A leucine in one of the target's loops lay against a whole row of side chains from the binder's second helix. The target was the uncharacterized 20.8 kDa protein in the FGF-VUBI intergenic region of Autographa californica nuclear polyhedrosis virus, and the binder was a 68-residue minibinder. All structures and binding effects described here were computed, not measured.

Target sequence: MWTLQQPDLYAYAVHDGAKRTKIAAFDLDGTLISSKTRSKFPKNPDDWQLLPCAHKLKRLYELGYDLVVFTNQAHLGSGKIKASDLLYKLENIKKATGVPISFYVSPNKDEHRKPDTGMWREMAKQFTHIDKEQSFYVGDAAGRINLTTGQKDFSDSDRVFAKNLSLQFYTPEQFIQLDLDL

Starting binder: QLSPEGEEAQRIRHSRAQKAFVHAENALQEILIDAQRAGVSPRAFRELRAFVLRTYLRNKAALDRVLQ

Backbone model:
Amino acid sequence: MWTLQQPDLYAYAVHDGAKRTKIAAFDLDGTLISSKTRSKFPKNPDDWQLLPCAHKLKRLYELGYDLVVFTNQAHLGSGKIKASDLLYKLENIKKATGVPISFYVSPNKDEHRKPDTGMWREMAKQFTHIDKEQSFYVGDAAGRINLTTGQKDFSDSDRVFAKNLSLQFYTPEQFIQLDLDL
Amino acid sequence: QLSPEGEEAQRIRHSRAQKAFVHAENALQEILIDAQRAGVSPRAFRELRAFVLRTYLRNKAALDRVLQ
């Protein structure tokens, strides 16, 4: 069930089962999902599809990770999308993955918005201990410079978020190549 | 066909090689990001990017040989 913590943060913390010590954390857009209609601004809360990283979530859960999503959603804070539409979308994404996942959503430009660490700090209240050495963060906003063209990622918010937390960082492409059983 | 022990050893070697490659890739990107923030000349940046590209390709080839 969703816990709405006022306009500054929306949270859904999974409460079933004992909390674990290692976190597999992910960005949402460009990491776990993409728009089916990439050339349009998605107005339909059904306009999403799972990306390859999402197919590894079940195995991570089986390996003893708690799964968490941290997503910046400025359109929610500006009122361009309704909270009910976003929550409906996130519930359907959770159903499609088939595993327990917690979601933390930052609608505003405050300490909750990545690369600031407020969403992590709120999530961490649910845990007695987190083993950061065995935890990691995956995101597509990595500030990458294309080695051939020099073109840059639009943002580095995911890489800097992980750096601020001293977490191992992977891009989605790097993460897909990992052997999760090791 | 490898034995269960041989398959496990190969998986460990492949996993370690993949993780080392990712670590190096991230370090190479940090070099470029830092140089850009430091305001190096366009010529110096292009030369550094070319060096990073060559290093990346050497690392990728080495990874591919391990994964064979």
């Amino acid at each position: 069930m969703w816990t709405l913590q006022q306009p500054d943060l929306y949270a859904y913390a999974v409460h079933d089962g004992a909390k674990r010590t290692k976190i597999a954390a992910f960005d949402l857009d460009g990491t776990l999902i993409s728009s089916k209609t990439r050339s349009k601004f998605p107005k339909n809360p059904d306009d999403w599809q799972l990306l390859p990283c999402a197919h590894k979530l079940k195995r991570l859960y089986e390996l003893g990770y708690d799964l968490v999503v941290f997503t910046n959603q400025a359109h929610l804070g500006s009122g361009k999308i309704k909270a009910s539409d976003l929550l409906y979308k996130l519930e359907n994404i959770k159903k499609a993955t088939g595993v327990p996942i917690s979601f933390y959503v930052s609608p505003n430009k405050d300490e909750h918005r990545k690369p600031d660490t407020g969403m992590w700090r709120e999530m961490a209240k649910q845990f007695t201990h987190i083993d950061k050495e065995q935890s990691f963060y995956v995101g597509d906003a990595a500030g990458r410079i294309n080695l051939t063209t020099g073109q840059k990622d639009f943002s580095d918010s995911d890489r800097v978020f992980a750096k601020n937390l001293s977490l191992q960082f992977y891009t989605p492409e790097q993460f897909i190549q990992l052997d999760l059983d090791l | 066909q490898l034995s269960p022990e041989g398959e496990e050893a190969q998986r460990i070697r492949h996993s370690r090689a993949q993780k080392a490659f990712v670590h190096a890739e991230n370090a190479l990107q940090e070099i470029l990001i830092d140089a850009q923030r430091a305001g190096v000349s366009p010529r110096a940046f292009r030369e550094l990017r070319a060096f990073v590209l060559r290093t990346y390709l050497r690392n990728k080839a080495a990874l591919d040989r391990v994964l064979q």

That leucine was the target's Leu147, and every residue numbered above 140 here likewise belongs to the target. The binder's first helix stretched between the Leu147 loop and the target's acidic tail, which ends at Leu182. Each variant was made from the running best, initially the starting design, and compared with it.

The first variant combined Glu8 to Ile, Val22 to His and Gln36 to Leu, all in the first helix. Glu8 had grazed Leu182, Val22 had rested against Tyr170 and Gln174, and Gln36 had hydrogen-bonded to Lys152. Against the target, the changes made for an essentially unchanged binder in the prediction, and were not kept. His22 lay against Gln174 and hydrogen-bonded to Gln177, while Ile8 and Leu36 made little or no contact. Gains and losses may have cancelled.

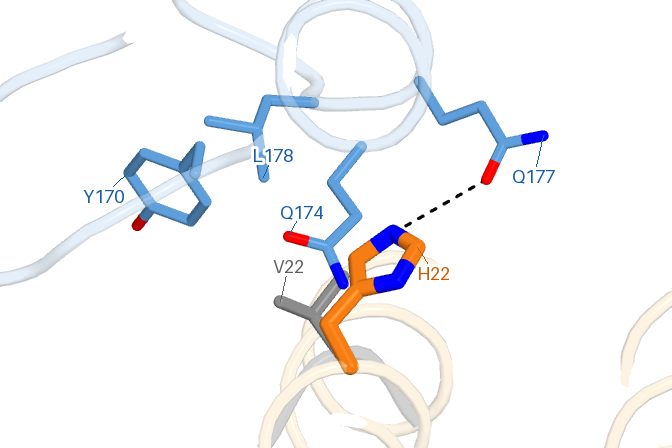
Val22 to His, with the old side chain gray, the new one orange, and target residues Tyr170, Gln174, Gln177 and Leu178 blue. The close-ups each come from a single predicted structure, whose polar contacts are dashed; only those that persist from model to model count as bonds in the text.

The binder was next changed by Asp64 to Asn, at a second-helix position with no lasting target contact. No net effect on predicted binding followed. Asn64 also stayed clear of the target, which probably explains why removing the charge mattered little.

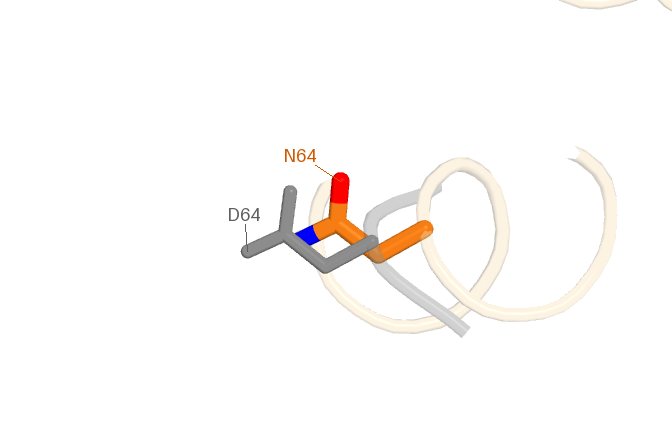
Asp64 to Asn, with no target residue near enough to be drawn.

Gln36 to Lys replaced the amide that had leaned on and hydrogen-bonded to the target's Lys152. When it was applied, binding was expected to persist about unchanged. Lys36 found no steady partner, as might be expected near another lysine, so the original hydrogen bond seemed dispensable.

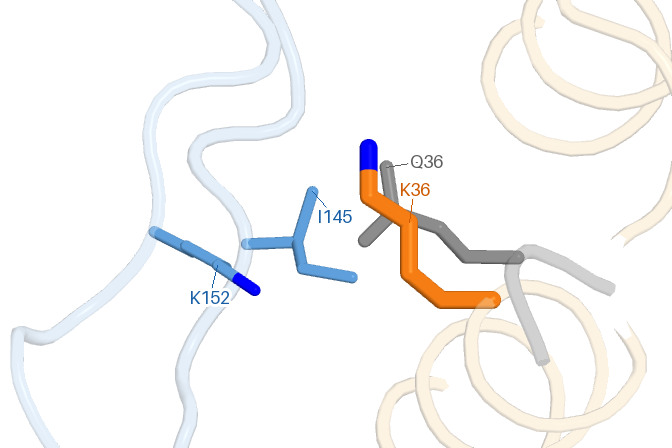
Gln36 to Lys, with target residues Ile145 and Lys152.

Arg11 to Tyr, early in the first helix, replaced a side chain salt-bridged to Asp179 and Asp181 in the target's tail. The modelled interaction was largely unaffected. Tyr11 lay against Asp179 and Leu182, and its broad ring may have made up for the lost charge pairing.

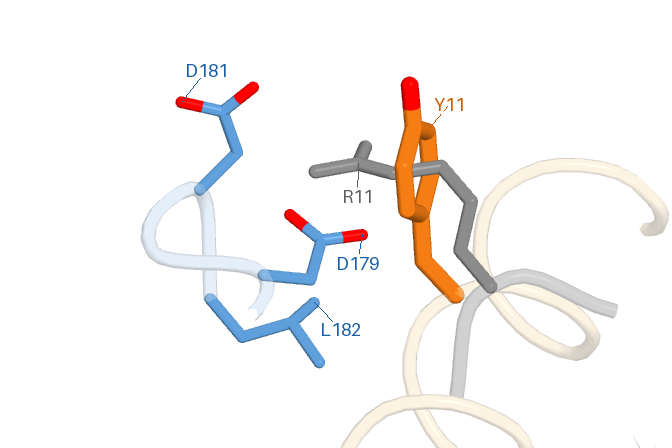
Arg11 to Tyr, with target residues Asp179, Asp181 and Leu182.

Ile12 to Phe enlarged the neighbouring side chain, which had rested on Leu182. For predicted binding, the change was neutral. Phe12 only brushed Leu182, suggesting that the end of the target chain offered no pocket for a larger hydrophobic group.

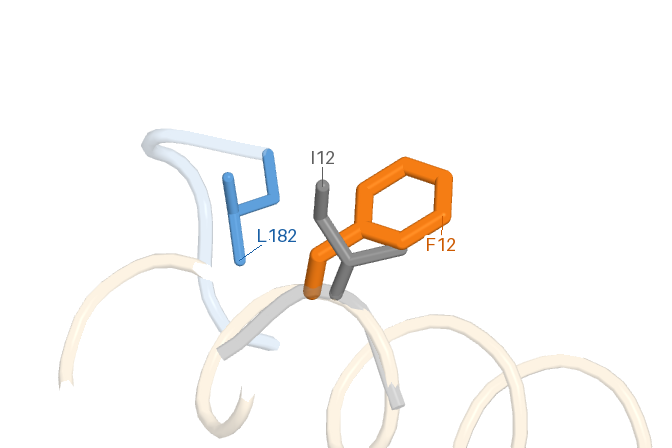
Ile12 to Phe, with the target's Leu182.

Gln29 to Ile altered a first-helix residue that had touched Arg144 and hydrogen-bonded to the backbone of Ile145. It made for a binder of much the same computed strength. Ile29, whose side chain cannot hydrogen-bond, settled against Arg159, perhaps trading a polar contact for packing of similar worth.

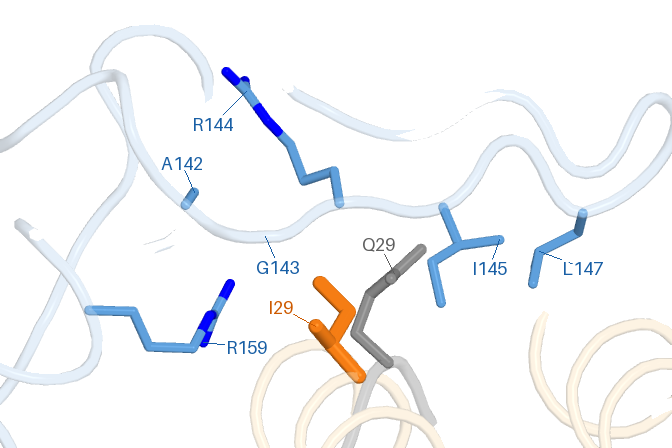
Gln29 to Ile, with target residues including Arg144, Ile145 and Arg159.

The second helix was changed by Arg49 to Thr. Arg49 had hydrogen-bonded to the backbone of Leu147 and Thr148 and lain against Leu147 and Gly150. What followed for predicted binding was no net effect. The much shorter Thr49 lost those hydrogen bonds but still touched Leu147, which may have been enough.

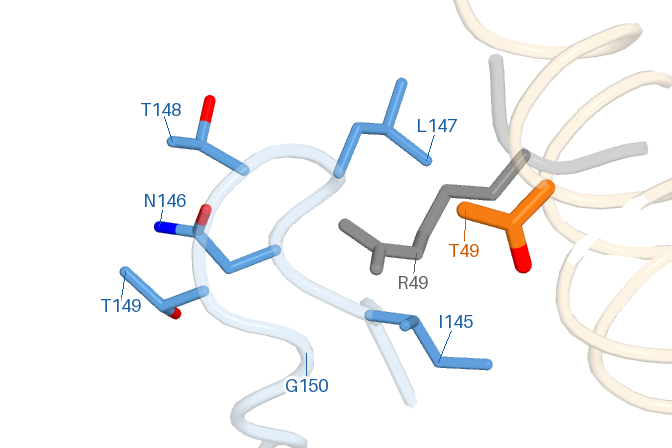
Arg49 to Thr, with the target loop from Ile145 to Gly150.

Ile33 to Asn put an amide where the first helix had only skimmed Ala142, Gly143, Ile145 and Arg159. With this change, binding was expected to hold about steady. Asn33 hydrogen-bonded to Lys152 and the backbone of Gly143, while the binder's Arg11 lost its salt bridges. New hydrogen bonds often only repay the cost of displacing water, as may have happened here.

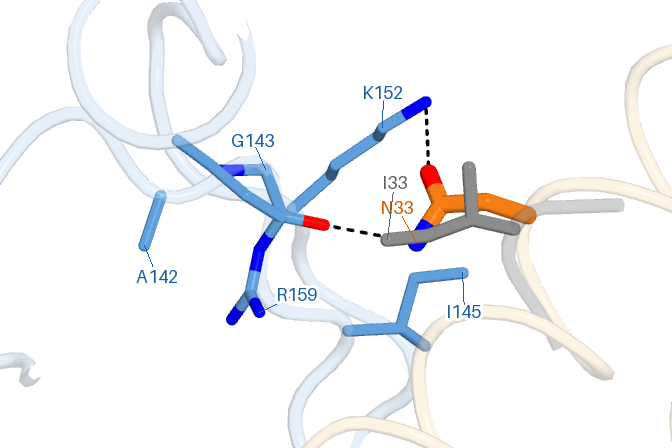
Ile33 to Asn, with target residues including Gly143, Ile145, Lys152 and Arg159.

Val22 to Gln revisited the valine that sat against Tyr170 and Gln174. The predicted interaction between the target and this variant was essentially unaffected. Gln22 gave up Tyr170 but stayed against Gln174 and hydrogen-bonded to its backbone. As with histidine, a polar contact apparently could stand in for some packing here.

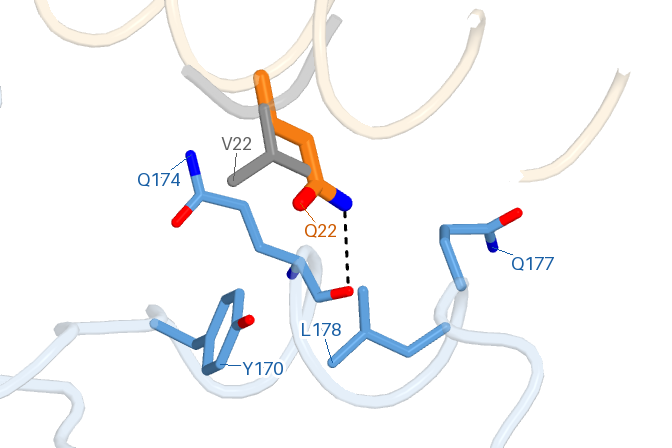
Val22 to Gln, with target residues Tyr170, Gln174, Gln177 and Leu178.

Phe45 to Leu shortened a second-helix side chain whose ring had pressed against Ile145. For binding to the target, the change was predicted to be detrimental, and it was dropped. Leu45 made no lasting contact. Leucine is also hydrophobic, so the likely shortfall was reach: the ring had spanned a gap that the smaller side chain could not.

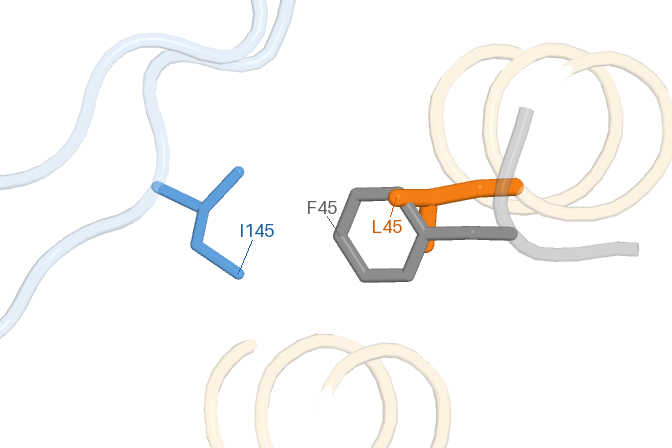
Phe45 to Leu, with the target's Ile145.

Another variant combined Asn26 to Ile, Arg49 to Leu and Tyr56 to Phe. Asn26, in the first helix, had hydrogen-bonded to Gln174 and the backbone of Phe169, while Arg49 and Tyr56 had both met Leu147. Together the changes made for a far worse predicted binder and were discarded. The variant could not be placed reliably on the target, so its contacts were unknown. Each change removed a hydrogen-bonding group, a plausible cause, but none could be blamed individually.

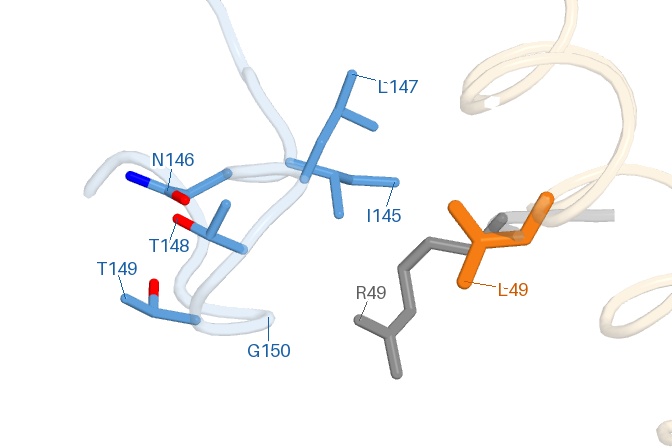
Arg49 to Leu, with the target loop from Ile145 to Gly150.

The binder was changed by Gln18 to Ser, where the first helix had touched Gln177. No net effect on computed binding followed, and the starting design remained the running best. Ser18 had no steady partner, suggesting that the glutamine's contact had contributed little.

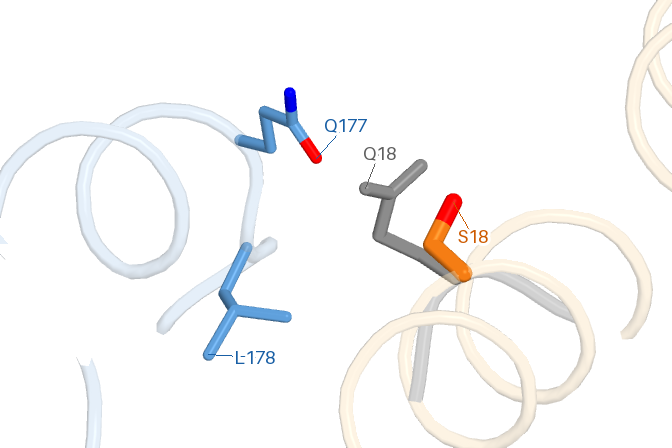
Gln18 to Ser, with target residues Gln177 and Leu178.

Gln1 to His, Gln18 to Lys and Asp64 to Asn came together. Of the old residues, only Gln18 had steadily touched the target, at Gln177. When these changes were applied, binding was predicted to strengthen, and all three entered the new running best. Lys18 formed a salt bridge with Asp179, which Arg11 released, while His1 and Asn64 made no lasting contact. Elsewhere, the binder's His23 met Gln168 and its Glu30 paired with Lys163. A positive charge beside the acidic tail was the likeliest explanation, since Asp64 to Asn alone had been neutral, but no variant isolated the lysine.

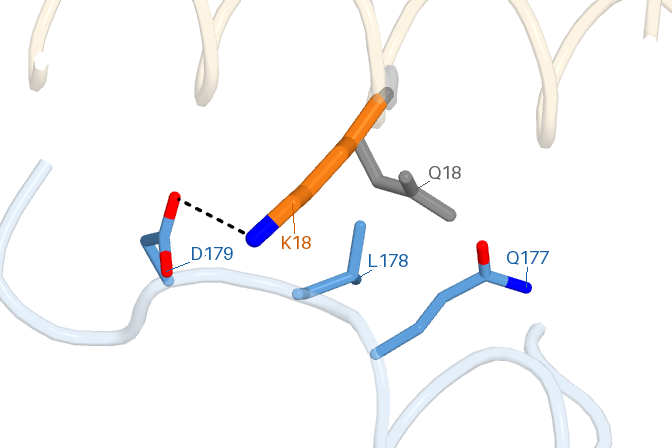
Gln18 to Lys, with target residues Gln177, Leu178 and Asp179.

The next variant carried Lys18 to Asn, Asn26 to His and Arg49 to Gln. Lys18 had paired with Asp179, Asn26 had hydrogen-bonded to Arg159, Gln174 and the Phe169 backbone, and Arg49 had held the backbone of Leu147 and Thr148. The modelled interaction suffered greatly, and the running best stood. Asn18 hydrogen-bonded to Gln177, His26 kept the same partners, and Gln49 bonded to the backbone of Asn146 and Leu147. Losing the salt bridges of Lys18 and Glu30 may have hurt, although Arg11 regained Asp179. The contacts did not explain so large a drop.

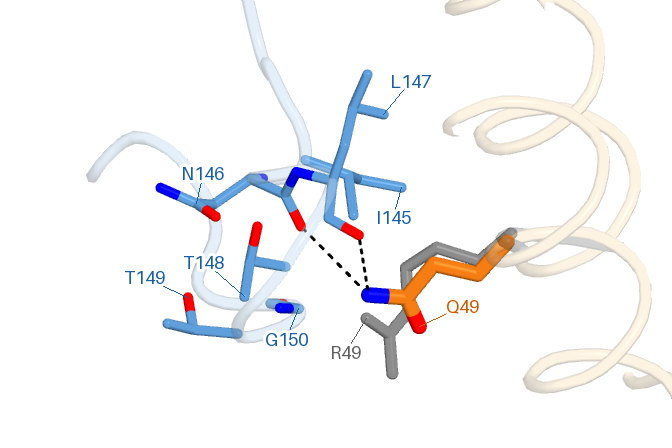
Arg49 to Gln, with the target loop from Ile145 to Gly150.

Lys19 to Leu replaced a first-helix residue that had hydrogen-bonded to the backbone of Leu182. For predicted binding, the change was slightly beneficial, and it was carried forward. Leu19 nestled against Leu178, which the binder's Val22 now touched as well. This small hydrophobic cluster was probably worth a little more than a hydrogen bond to the chain's end.

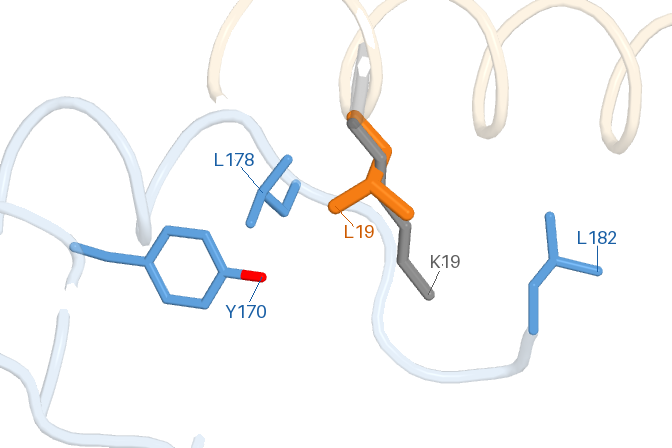
Lys19 to Leu, with target residues Tyr170, Leu178 and Leu182.

His23 to Arg, a helical turn further on, replaced a ring that had touched Gln168 and hydrogen-bonded to Tyr170. It made for a binder of about equal computed strength and was not kept. Arg23 stayed against Gln168 and hydrogen-bonded to it instead of Tyr170, apparently an even exchange.

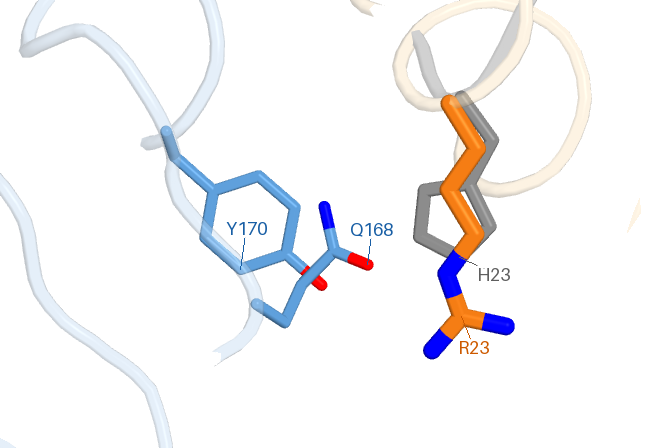
His23 to Arg, with target residues Gln168 and Tyr170.

The first helix was changed by Ser15 to Ala, where the serine had rested against Leu182. What followed was a predicted enhancement of binding, and this variant became the running best. Ala15 sat against Asp179, and Arg11 regained its salt bridge to that residue as Lys18 lost its own. Arg11 also lay against Asp181 and hydrogen-bonded to its backbone. Alanine favors helices more than serine does and has no hydroxyl to desolvate, so it may have steadied the helix and seated the target's tail better.

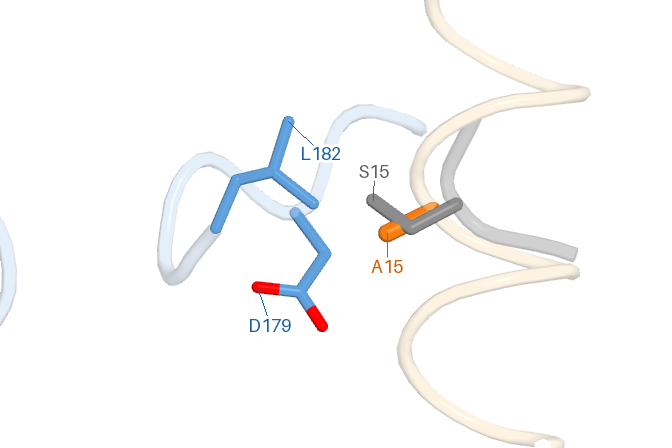
Ser15 to Ala, with target residues Asp179 and Leu182.

Ile12 to Gly, Phe21 to Leu and Arg49 to Glu came together. Ile12 and Phe21 had only grazed Leu182 and Gln177, respectively, whereas Arg49 had hydrogen-bonded to the Leu147 loop. When the changes were applied, binding was predicted to weaken sharply, and they were set aside. Gly12 and Leu21 had no steady contacts, Glu49 merely brushed Ile145, and Arg11 lost much of its hold on the tail. Glutamate cannot donate hydrogen bonds to backbone carbonyls, and glycine tends to loosen helices. Either could have contributed, but their effects were not separated.

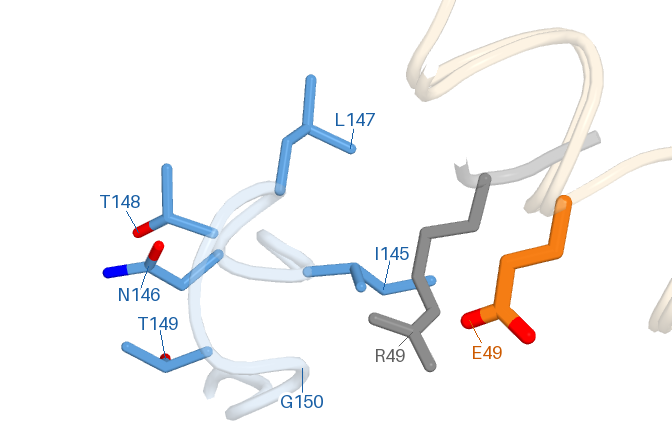
Arg49 to Glu, with the target loop from Ile145 to Gly150.

The best design overall was therefore the variant carrying Gln1 to His, Ser15 to Ala, Gln18 to Lys, Lys19 to Leu and Asp64 to Asn. It was predicted to bind far better than the start, with a confidently modelled interface.

Final binder: HLSPEGEEAQRIRHARAKLAFVHAENALQEILIDAQRAGVSPRAFRELRAFVLRTYLRNKAALNRVLQ

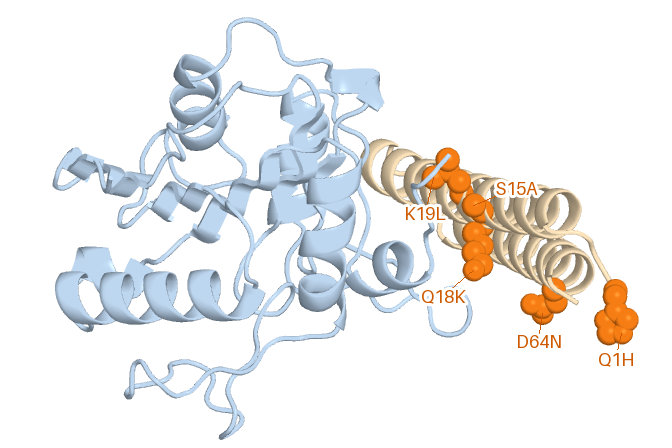
The whole final complex, with the target pale blue, the binder pale orange, and side chains that differ from the start as orange spheres.

The predictions favored a binder that engaged both the target's Leu147 loop and its tail. At the loop, that meant a side chain as large as Phe45 to reach Ile145, with Arg49, Val52, Leu53 and Tyr56 around Leu147. At the tail, they favored a small, helix-forming Ala15, a hydrophobic Leu19 against Leu178, and probably positive charge near Asp179 and Asp181, supplied by Arg11 and Lys18. Between these regions, the binder's His23, Glu25 and Asn26 provided hydrogen bonds, and Glu30 paired with Arg159 and Lys163. Positions 11, 12, 22, 23, 29, 33 and 36 tolerated the single changes tried, without gain.

The predictions argued against shortening Phe45 and against replacing Arg49 together with Asn26, or alongside a glycine in the first helix. Every severe loss involved Arg49, yet threonine alone was tolerated there, so the arginine itself was not shown to be essential. The safer choice at position 49 appeared to be a side chain that still touched Leu147, with Asn26 left in place.